# Fitting a helical minibinder to PagL

A surface made of β-strands and lined with leucines, alanines, glycines and tryptophans poses an awkward chemical problem. Its smallest residues leave shallow hollows, its rings stand out, and charged loops run along its borders. A helical binder has to follow that relief without stranding polar groups in a greasy interface.

The target here was the lipid A 3-O-deacylase PagL from Planctomycetes bacterium Poly30, possibly just one domain of it. Every structure was computed, and every shift in binding was a prediction rather than a measurement.

The target sequence: MVACQSPKEQAISVYAGPYTDNSLPEEIGLFKPLSFEDATLVAAAYSQVIEDSSPYYRWEVEGNVVQWFGEQDHQQLGGLALFRWMAFPWDHWVDTSFGFGNGLSWATKTPELEEAFHPDTGSTQLLWHIAIEFEFARPRRAGKPSWMDSWATFVRVHHRSGILGTFDGVDGGSNVLALGLRYRW

The starting minibinder, 71 residues long: NIDEKLEKAEEALERLESDGSDDSLVEAFLALLALFVSVSSDGDDDKEKRRRRRRKAVTLIVQFIALMFLN

The two are predicted to dock like this:
Amino acid sequence: MVACQSPKEQAISVYAGPYTDNSLPEEIGLFKPLSFEDATLVAAAYSQVIEDSSPYYRWEVEGNVVQWFGEQDHQQLGGLALFRWMAFPWDHWVDTSFGFGNGLSWATKTPELEEAFHPDTGSTQLLWHIAIEFEFARPRRAGKPSWMDSWATFVRVHHRSGILGTFDGVDGGSNVLALGLRYRW
Amino acid sequence: NIDEKLEKAEEALERLESDGSDDSLVEAFLALLALFVSVSSDGDDDKEKRRRRRRKAVTLIVQFIALMFLN
């Protein structure tokens, strides 16, 4: 394959945030107050747009690496495919997108807090990985380029899950609410 | 030391507004990130103080977004 002369958009991202006590629906829906543990995820990610023929959405792939601090202290590797919806009615003011990613997360050891919060099923090193995010960027304006055009910021839910019991019967996992910064080129 | 992080984040946002550069953006983001993590785990007994700090942190995050994207 020698078709590398026009790669689609790439990005590097950093994000961090605390472990949340809330379930994934509670964190997304915000119908209960969020509660946090003294454990912090710090992550870096590389991503590549792989399909962008529609003006309304894109497909991306992402690899992320994670370092935990505090009540959890280990590393994780993640890989996911991400669907990004880009058509919002307010995009003229703030270029907004919603990302929904699914893949796998591998932890260097079984995470302590995941074990503690799921005593009946425990946890495991390999789990399903879900990322849910809102990304915000400067709307590109014809004739008005800006140094900010490459930057975006995002709020992400970083989640490990035993969806449908497919990973050794694990039911839950972990949720992190994170703030992120992204550079795209 | 949450109050120190609030002050540092405010100063970093002022530098971002005045300098308008990649370096000032990254500096402001890192200050806001440190603040966000600290406020989320705030153990101060004074409930009103914790609420005020969280409100200030959210205000600074919104200001960061505004500085990046409204021009």
């Amino acid at each position: 394959m020698v078709a590398c002369q026009s790669p689609k958009e790439q990005a590097i991202s950093v994000y961090a945030g605390p472990y949340t006590d809330n379930s994934l629906p509670e964190e997304i829906g915000l119908f209960k107050p969020l509660s946090f543990e003294d454990a912090t995820l710090v992550a870096a990610a590389y991503s590549q747009v792989i399909e962008d023929s529609s003006p309304y959405y894109r497909w991306e792939v992402e690899g992320n690496v994670v370092q935990w601090f505090g009540e959890q202290d280990h590393q994780q590797l993640g890989g996911l495919a991400l669907f990004r919806w880009m058509a919002f009615p307010w995009d003229h003011w703030v270029d907004t997108s919603f990302g929904f990613g699914n893949g796998l997360s591998w932890a260097t050891k079984t995470p302590e807090l995941e074990e503690a919060f799921h005593p009946d099923t425990g946890s495991t090193q390999l789990l399903w990985h879900i990322a849910i995010e809102f990304e915000f960027a400067r709307p590109r304006r014809a004739g008005k380029p800006s140094w900010m055009d490459s930057w975006a910021t995002f709020v992400r839910v970083h989640h490990r899950s035993g969806i449908l019991g497919t990973f050794d019967g694990v039911d839950g996992g972990s949720n992190v609410l994170a703030l992120g910064l992204r550079y795209r080129w | 030391n949450i109050d120190e992080k609030l002050e540092k984040a405010e100063e970093a946002l002022e530098r971002l507004e005045s300098d308008g550069s990649d370096d000032s953006l990254v500096e402001a983001f890192l200050a806001l990130l440190a603040l966000f993590v600290s406020v989320s785990s705030d153990g101060d007994d004074d409930k009103e103080k914790r609420r005020r700090r969280r409100r200030k942190a959210v205000t600074l995050i919104v200001q960061f977004i505004a500085l990046m994207f409204l021009n």

The binder laid its second helix across the target's strands, from Trp147 and Trp151 at one end to Pro18 and Thr40 at the other. Its third helix lay near the target's Thr153, Met148 and Arg138. Each round made one change to the baseline, the best design up to that point.

## Helix 2, from the tryptophans to the strands

The first round changed the binder's Val26 to isoleucine, and Val26Ile was expected to enhance affinity. Both side chains rested on the target's Trp151, so the extra carbon may simply have covered the ring better. Farther away, the binder's Phe69 left target residues Phe136, Ala137 and Arg138 and met Trp93, which may also have mattered. Ile26 entered the baseline.

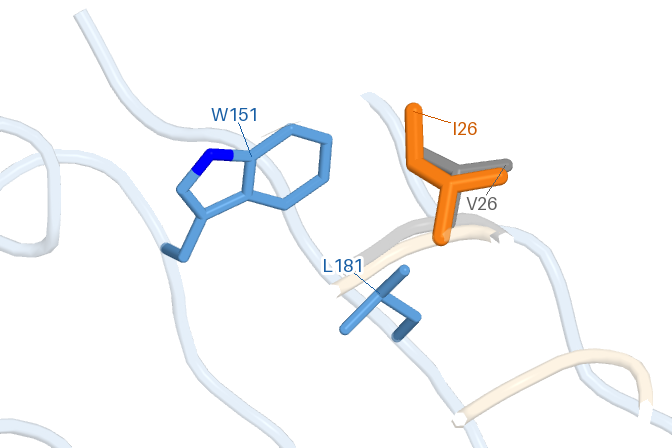
Val26Ile beside the target's Trp151 and Leu181, with the old side chain gray, the new one orange and target residues blue. Each close-up shows one of several predicted models, with close polar atoms joined by dashes; a bond that most other predictions lack is treated as absent in the text.

Next door, Leu25Ile was expected to reduce affinity sharply. Leucine had lain against the target's Trp147 and Trp151, whereas the isoleucine variant could not be placed reliably on the target. Moving the branch closer to the backbone perhaps spoiled the fit against those rings, and leucine stayed.

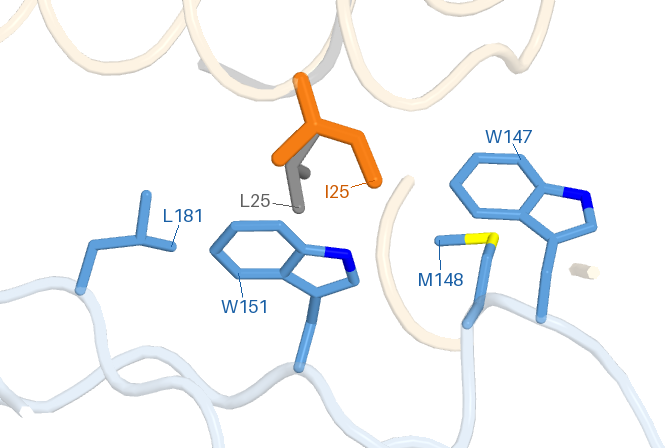
Leu25Ile with target residues Trp147, Met148, Trp151 and Leu181.

A large expected reduction in affinity also came with Leu32Gly. Leucine had only grazed the target's Leu179, and glycine made no lasting contact. Yet the binder's Phe36, Phe64 and Ile65 lost their contacts with target residues Ala178, Thr153 and Phe136, respectively. Glycine favors helices poorly and leaves a gap, so it probably unsettled the binder itself. The change was dropped.

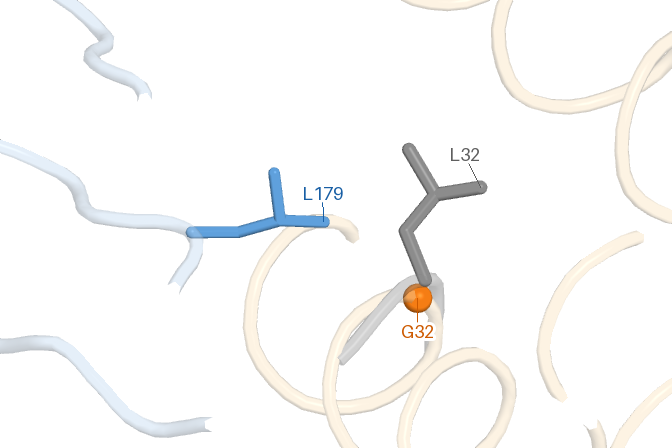
Leu32Gly near the target's Leu179.

## The binder's tail and the arginine loop

Asn71Glu, at the binder's C-terminus, left expected affinity about the same. Asparagine had brushed the target's Arg138 and Met148, while glutamate formed a salt bridge with Arg141. An exposed ion pair often gains little over hydration, and the binder's Phe29 also lost touch with the target's Val14. The baseline kept asparagine.

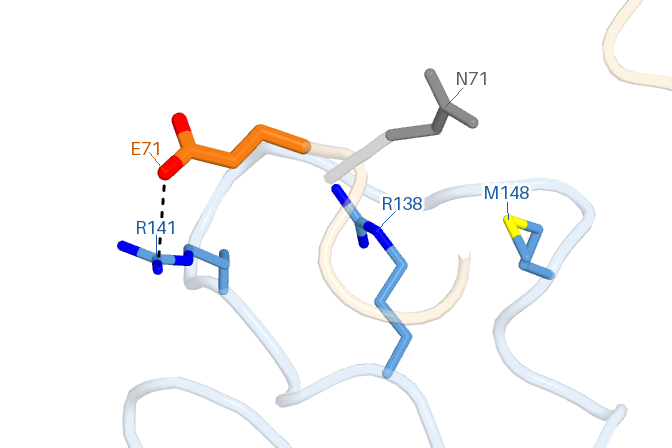
Asn71Glu with target residues Arg138, Arg141 and Met148.

With the opposite charge, Asn71Arg, affinity was expected to fall steeply. The light contacts of asparagine gave way to a complex with no dependable arrangement. Repulsion from the target's Arg138 and Arg141 was a plausible cause, and would fit the tolerance for glutamate. Arginine was set aside.

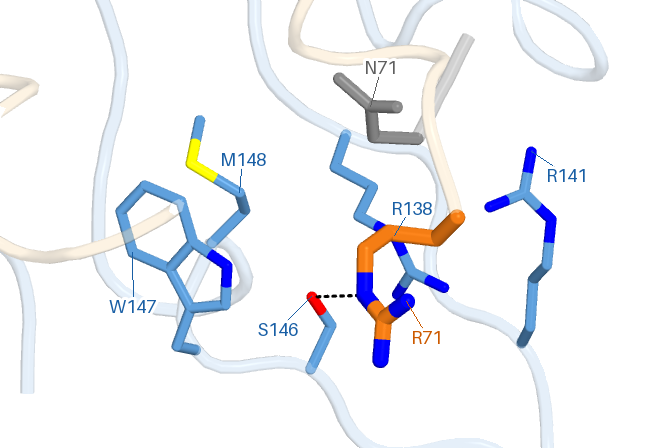
Asn71Arg with the target's Arg138, Arg141, Ser146, Trp147 and Met148.

## The polar end of helix 2

The next round tried Ser41Gln, which was expected to enhance affinity. Serine had scarcely reached the target's Asp38. Glutamine lay against Pro18 and Asp38 and made hydrogen bonds to Thr40 and to the backbone of Glu37 and Ala39, all on the target. Its length apparently delivered an amide, both donor and acceptor, to polar groups that serine could not reach. Gln41 joined Ile26 in the baseline.

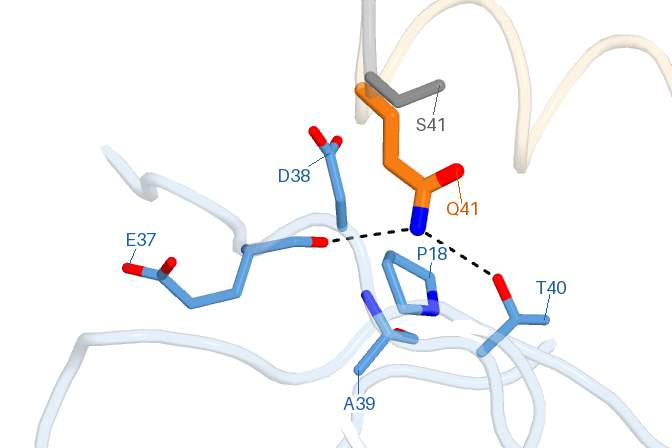
Ser41Gln among the target's Pro18, Glu37, Asp38, Ala39 and Thr40.

## Around the rim of the interface

On helix 3, Phe64Tyr made little difference to expected affinity. The ring still met the target's Thr153, and tyrosine added a hydrogen bond to it. Contacts elsewhere were both gained and lost, and the new bond may only have repaid the cost of taking a hydroxyl out of water. Phenylalanine remained.

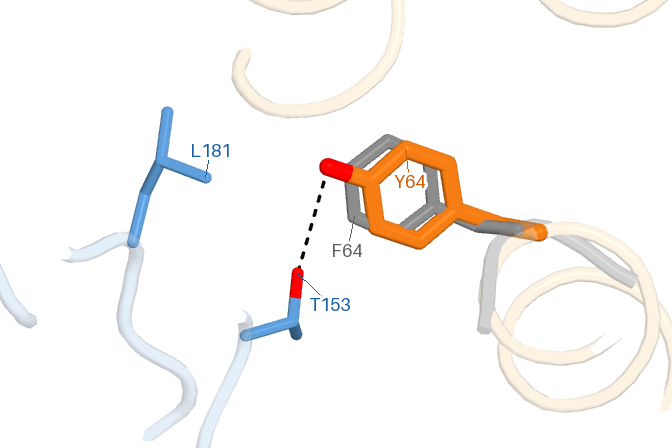
Phe64Tyr with the target's Thr153 and Leu181.

Expected affinity also held steady with Gly20Tyr, in the loop before helix 2. Glycine had made a backbone hydrogen bond to the target's Trp147, and tyrosine instead lay against Trp147 and Met148. This looked like an even trade of a polar contact for a nonpolar one, and it was not adopted.

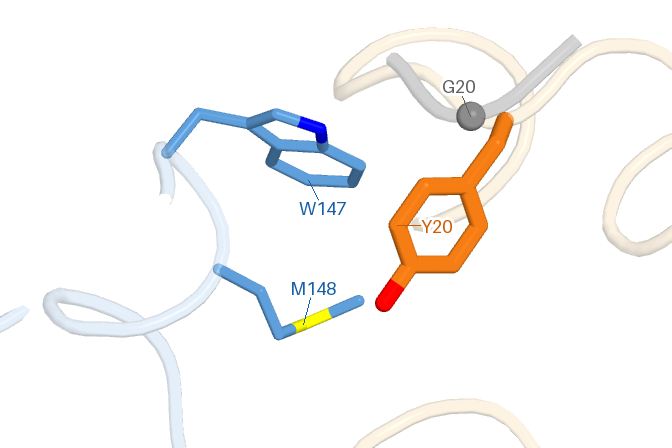
Gly20Tyr beside the target's Trp147 and Met148.

Val39Ala, on helix 2, was expected neither to enhance nor to reduce affinity. Neither residue kept contact with the target, so trimming the side chain presumably cost the interface nothing. Valine stayed.

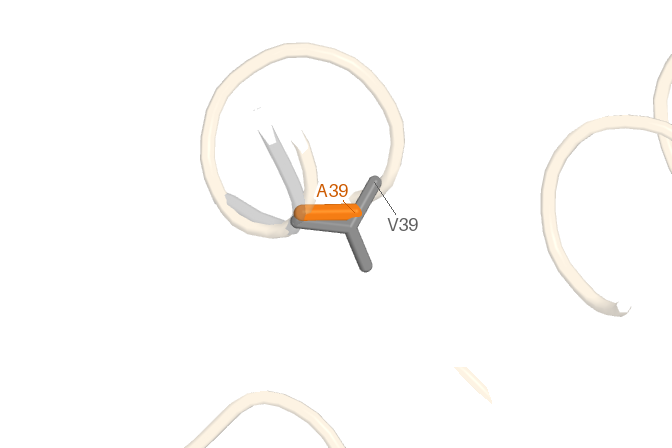
Val39Ala, with no target residue close enough to be drawn.

## The nonpolar middle

Phe29Leu was expected to reduce affinity greatly. The binder's phenylalanine had spread across the target's Leu179, Gly180 and Leu181, but with leucine no trustworthy binding arrangement emerged. A glycine in a strand leaves a hollow that a flat ring can cover, and leucine probably could not do the same. The ring was retained.

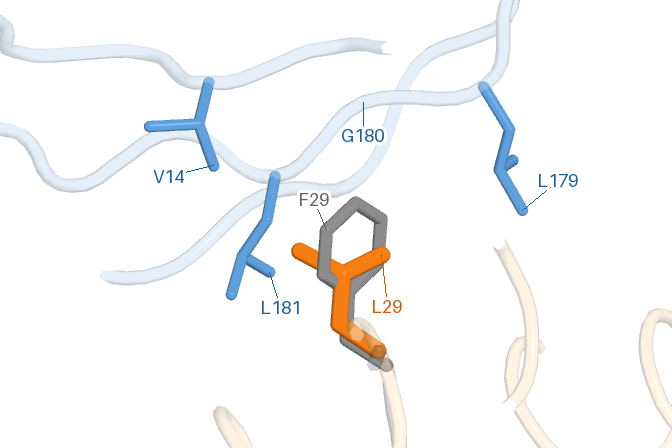
Phe29Leu with target residues Val14, Leu179, Gly180 and Leu181.

Shortening a side chain on helix 3 with Ile65Ala was expected to reduce affinity too, though less severely. Isoleucine had touched the target's Phe136 and Thr153, and alanine held on to neither. The binder's Ser40, Ile61 and Phe64 also lost contacts, which suggested that this bulk helped seat the helices. Isoleucine stayed in the baseline.

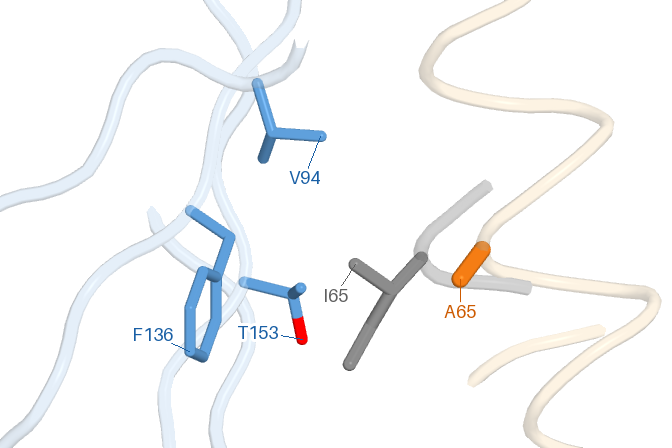
Ile65Ala with the target's Val94, Phe136 and Thr153.

Back on helix 2, Ile26Leu brought a steep drop in expected affinity. Isoleucine had rested on the target's Trp151, while leucine lost that contact and only skimmed Leu181. Valine and isoleucine both branch at the β-carbon and both reached the tryptophan, so that shape seemed to matter here. Ile26 was kept, beside a position 25 that had preferred the opposite isomer.

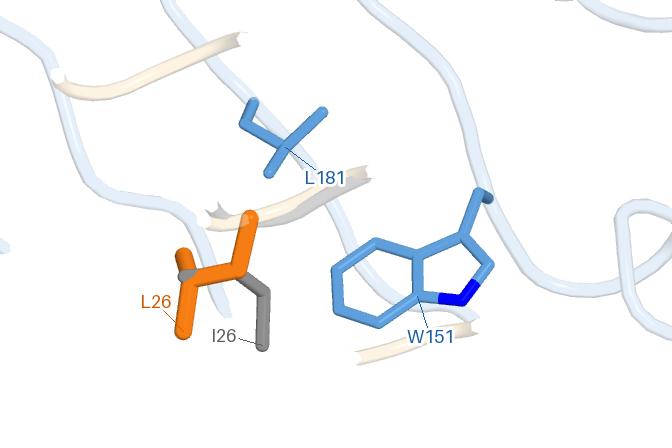
Ile26Leu near the target's Trp151 and Leu181.

Near the end of helix 3, Phe69Val was expected to enhance affinity. In the baseline, the ring lay on the target's Trp93 and Val94. Valine gave up Trp93, kept Val94 and reached Ala137 and Arg138, while the binder's Leu25 gained the target's Met148. The ring had shifted between partners in earlier rounds, so a compact side chain may have settled more easily into this corner. Val69 was carried forward with Ile26 and Gln41.

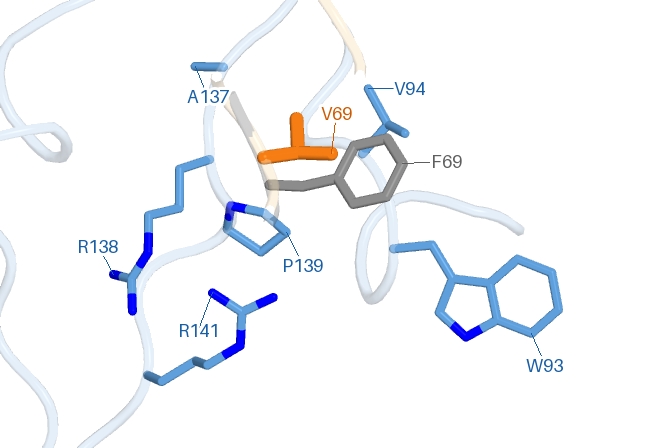
Phe69Val with the target's Trp93, Val94, Ala137, Arg138, Pro139 and Arg141.

## The edge beside Trp147 and Met148

At the start of helix 2, Asp22Met left expected affinity essentially unchanged. Aspartate had touched the target's Trp147 and Trp151 and made a hydrogen bond to the latter. Methionine kept both rings but lost the bond, perhaps compensating with nonpolar surface. The baseline did not move.

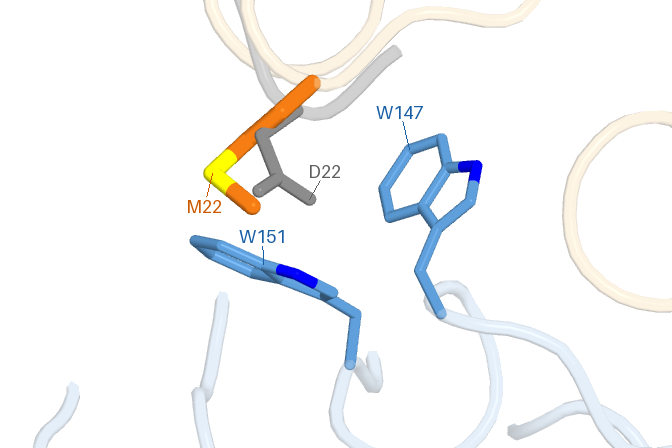
Asp22Met against the target's Trp147 and Trp151.

Nor was Asp22Asn expected to shift affinity appreciably. Asparagine preserved the contact with the target's Trp147 and the hydrogen bond to Trp151, though it no longer lay against that second ring. The negative charge seemed dispensable, but aspartate remained.

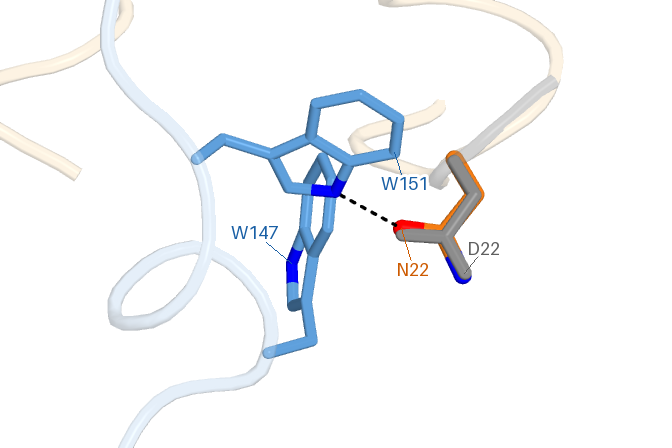
Asp22Asn beside the target's Trp147 and Trp151.

One residue earlier, Ser21Glu had no clear effect on expected affinity. Serine and glutamate each just brushed the target's Trp147, so the added charge probably stayed in solvent. The change was not kept.

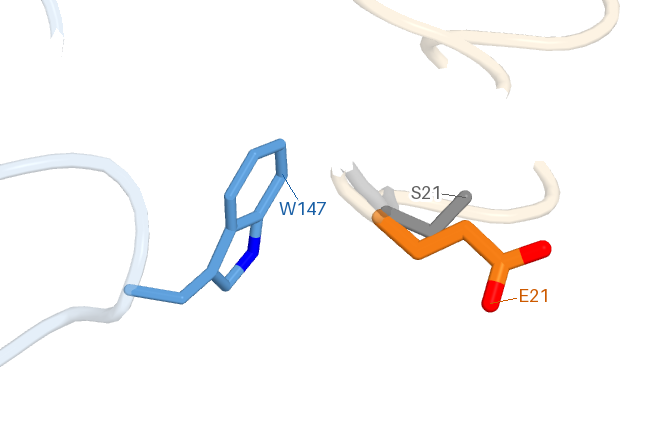
Ser21Glu near the target's Trp147.

With Asp22Pro, expected affinity again stayed level. Proline touched the target's Trp147 but gave up aspartate's hold on Trp151. The first turn of a helix accommodates proline well, and the variants together suggested that no particular contact between this position and Trp151 was essential. Aspartate was left in place.

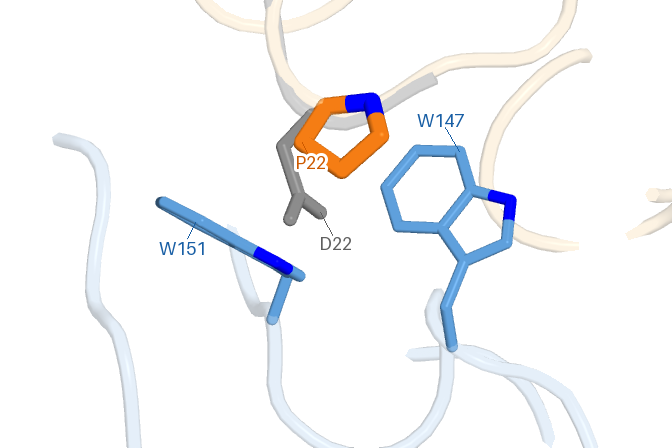
Asp22Pro with the target's Trp147 and Trp151.

On helix 3, Leu67Thr was about neutral for expected affinity. Leucine had only glanced off the target's Met148, and threonine made no persistent contact, so there was apparently little to lose. The baseline kept leucine.

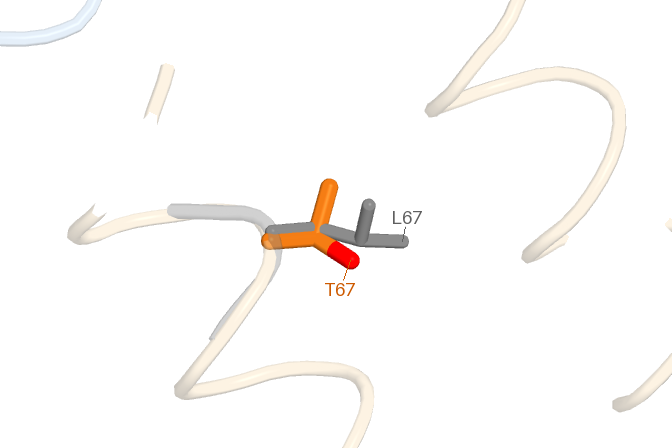
Leu67Thr, with no target residue near enough to be drawn.

## What this surface asked of a binder

The best design carried Val26Ile, Ser41Gln and Phe69Val. Its interface was modelled with confidence, and together these changes were expected to enhance affinity greatly over the start.

The final sequence: NIDEKLEKAEEALERLESDGSDDSLIEAFLALLALFVSVSQDGDDDKEKRRRRRRKAVTLIVQFIALMVLN

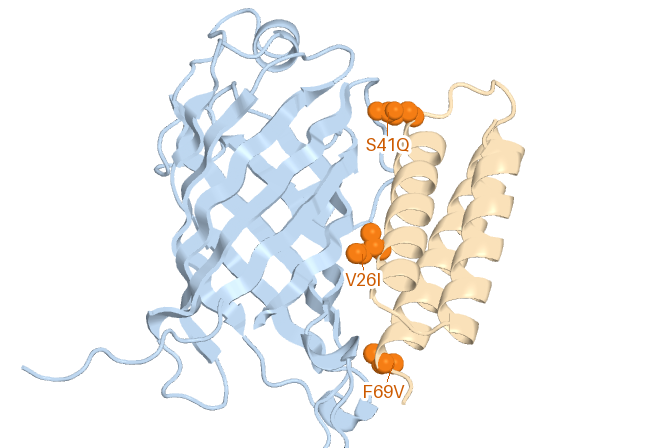
The whole final complex, with the target pale blue, the binder pale orange and the side chains that differ from the start as orange spheres.

The predictions favored a closely shaped nonpolar core. On the binder, that meant leucine at 25 against the target's Trp147 and Trp151, a β-branched residue at 26 on Trp151, preferably isoleucine, and an aromatic ring at 29 over Gly180. Helix 3 did best with isoleucine's bulk at 65, by the target's Phe136, and a compact valine at 69, by Val94 and Ala137. At the polar end, the predictions favored glutamine at 41, reaching the target's Thr40 and the nearby backbone. The binder's Phe36 and Met68 also made broad contacts, but were never varied.

Binder positions 20, 21, 22, 39 and 67 tolerated the changes tried, and neither a hydrogen bond at 64 nor a salt bridge at 71 brought a clear predicted gain. The predictions argued against swapping leucine and isoleucine at 25 or 26, shrinking 29 or 65, putting glycine into the helix at 32, and placing a positive side chain at 71 beside the target's arginines.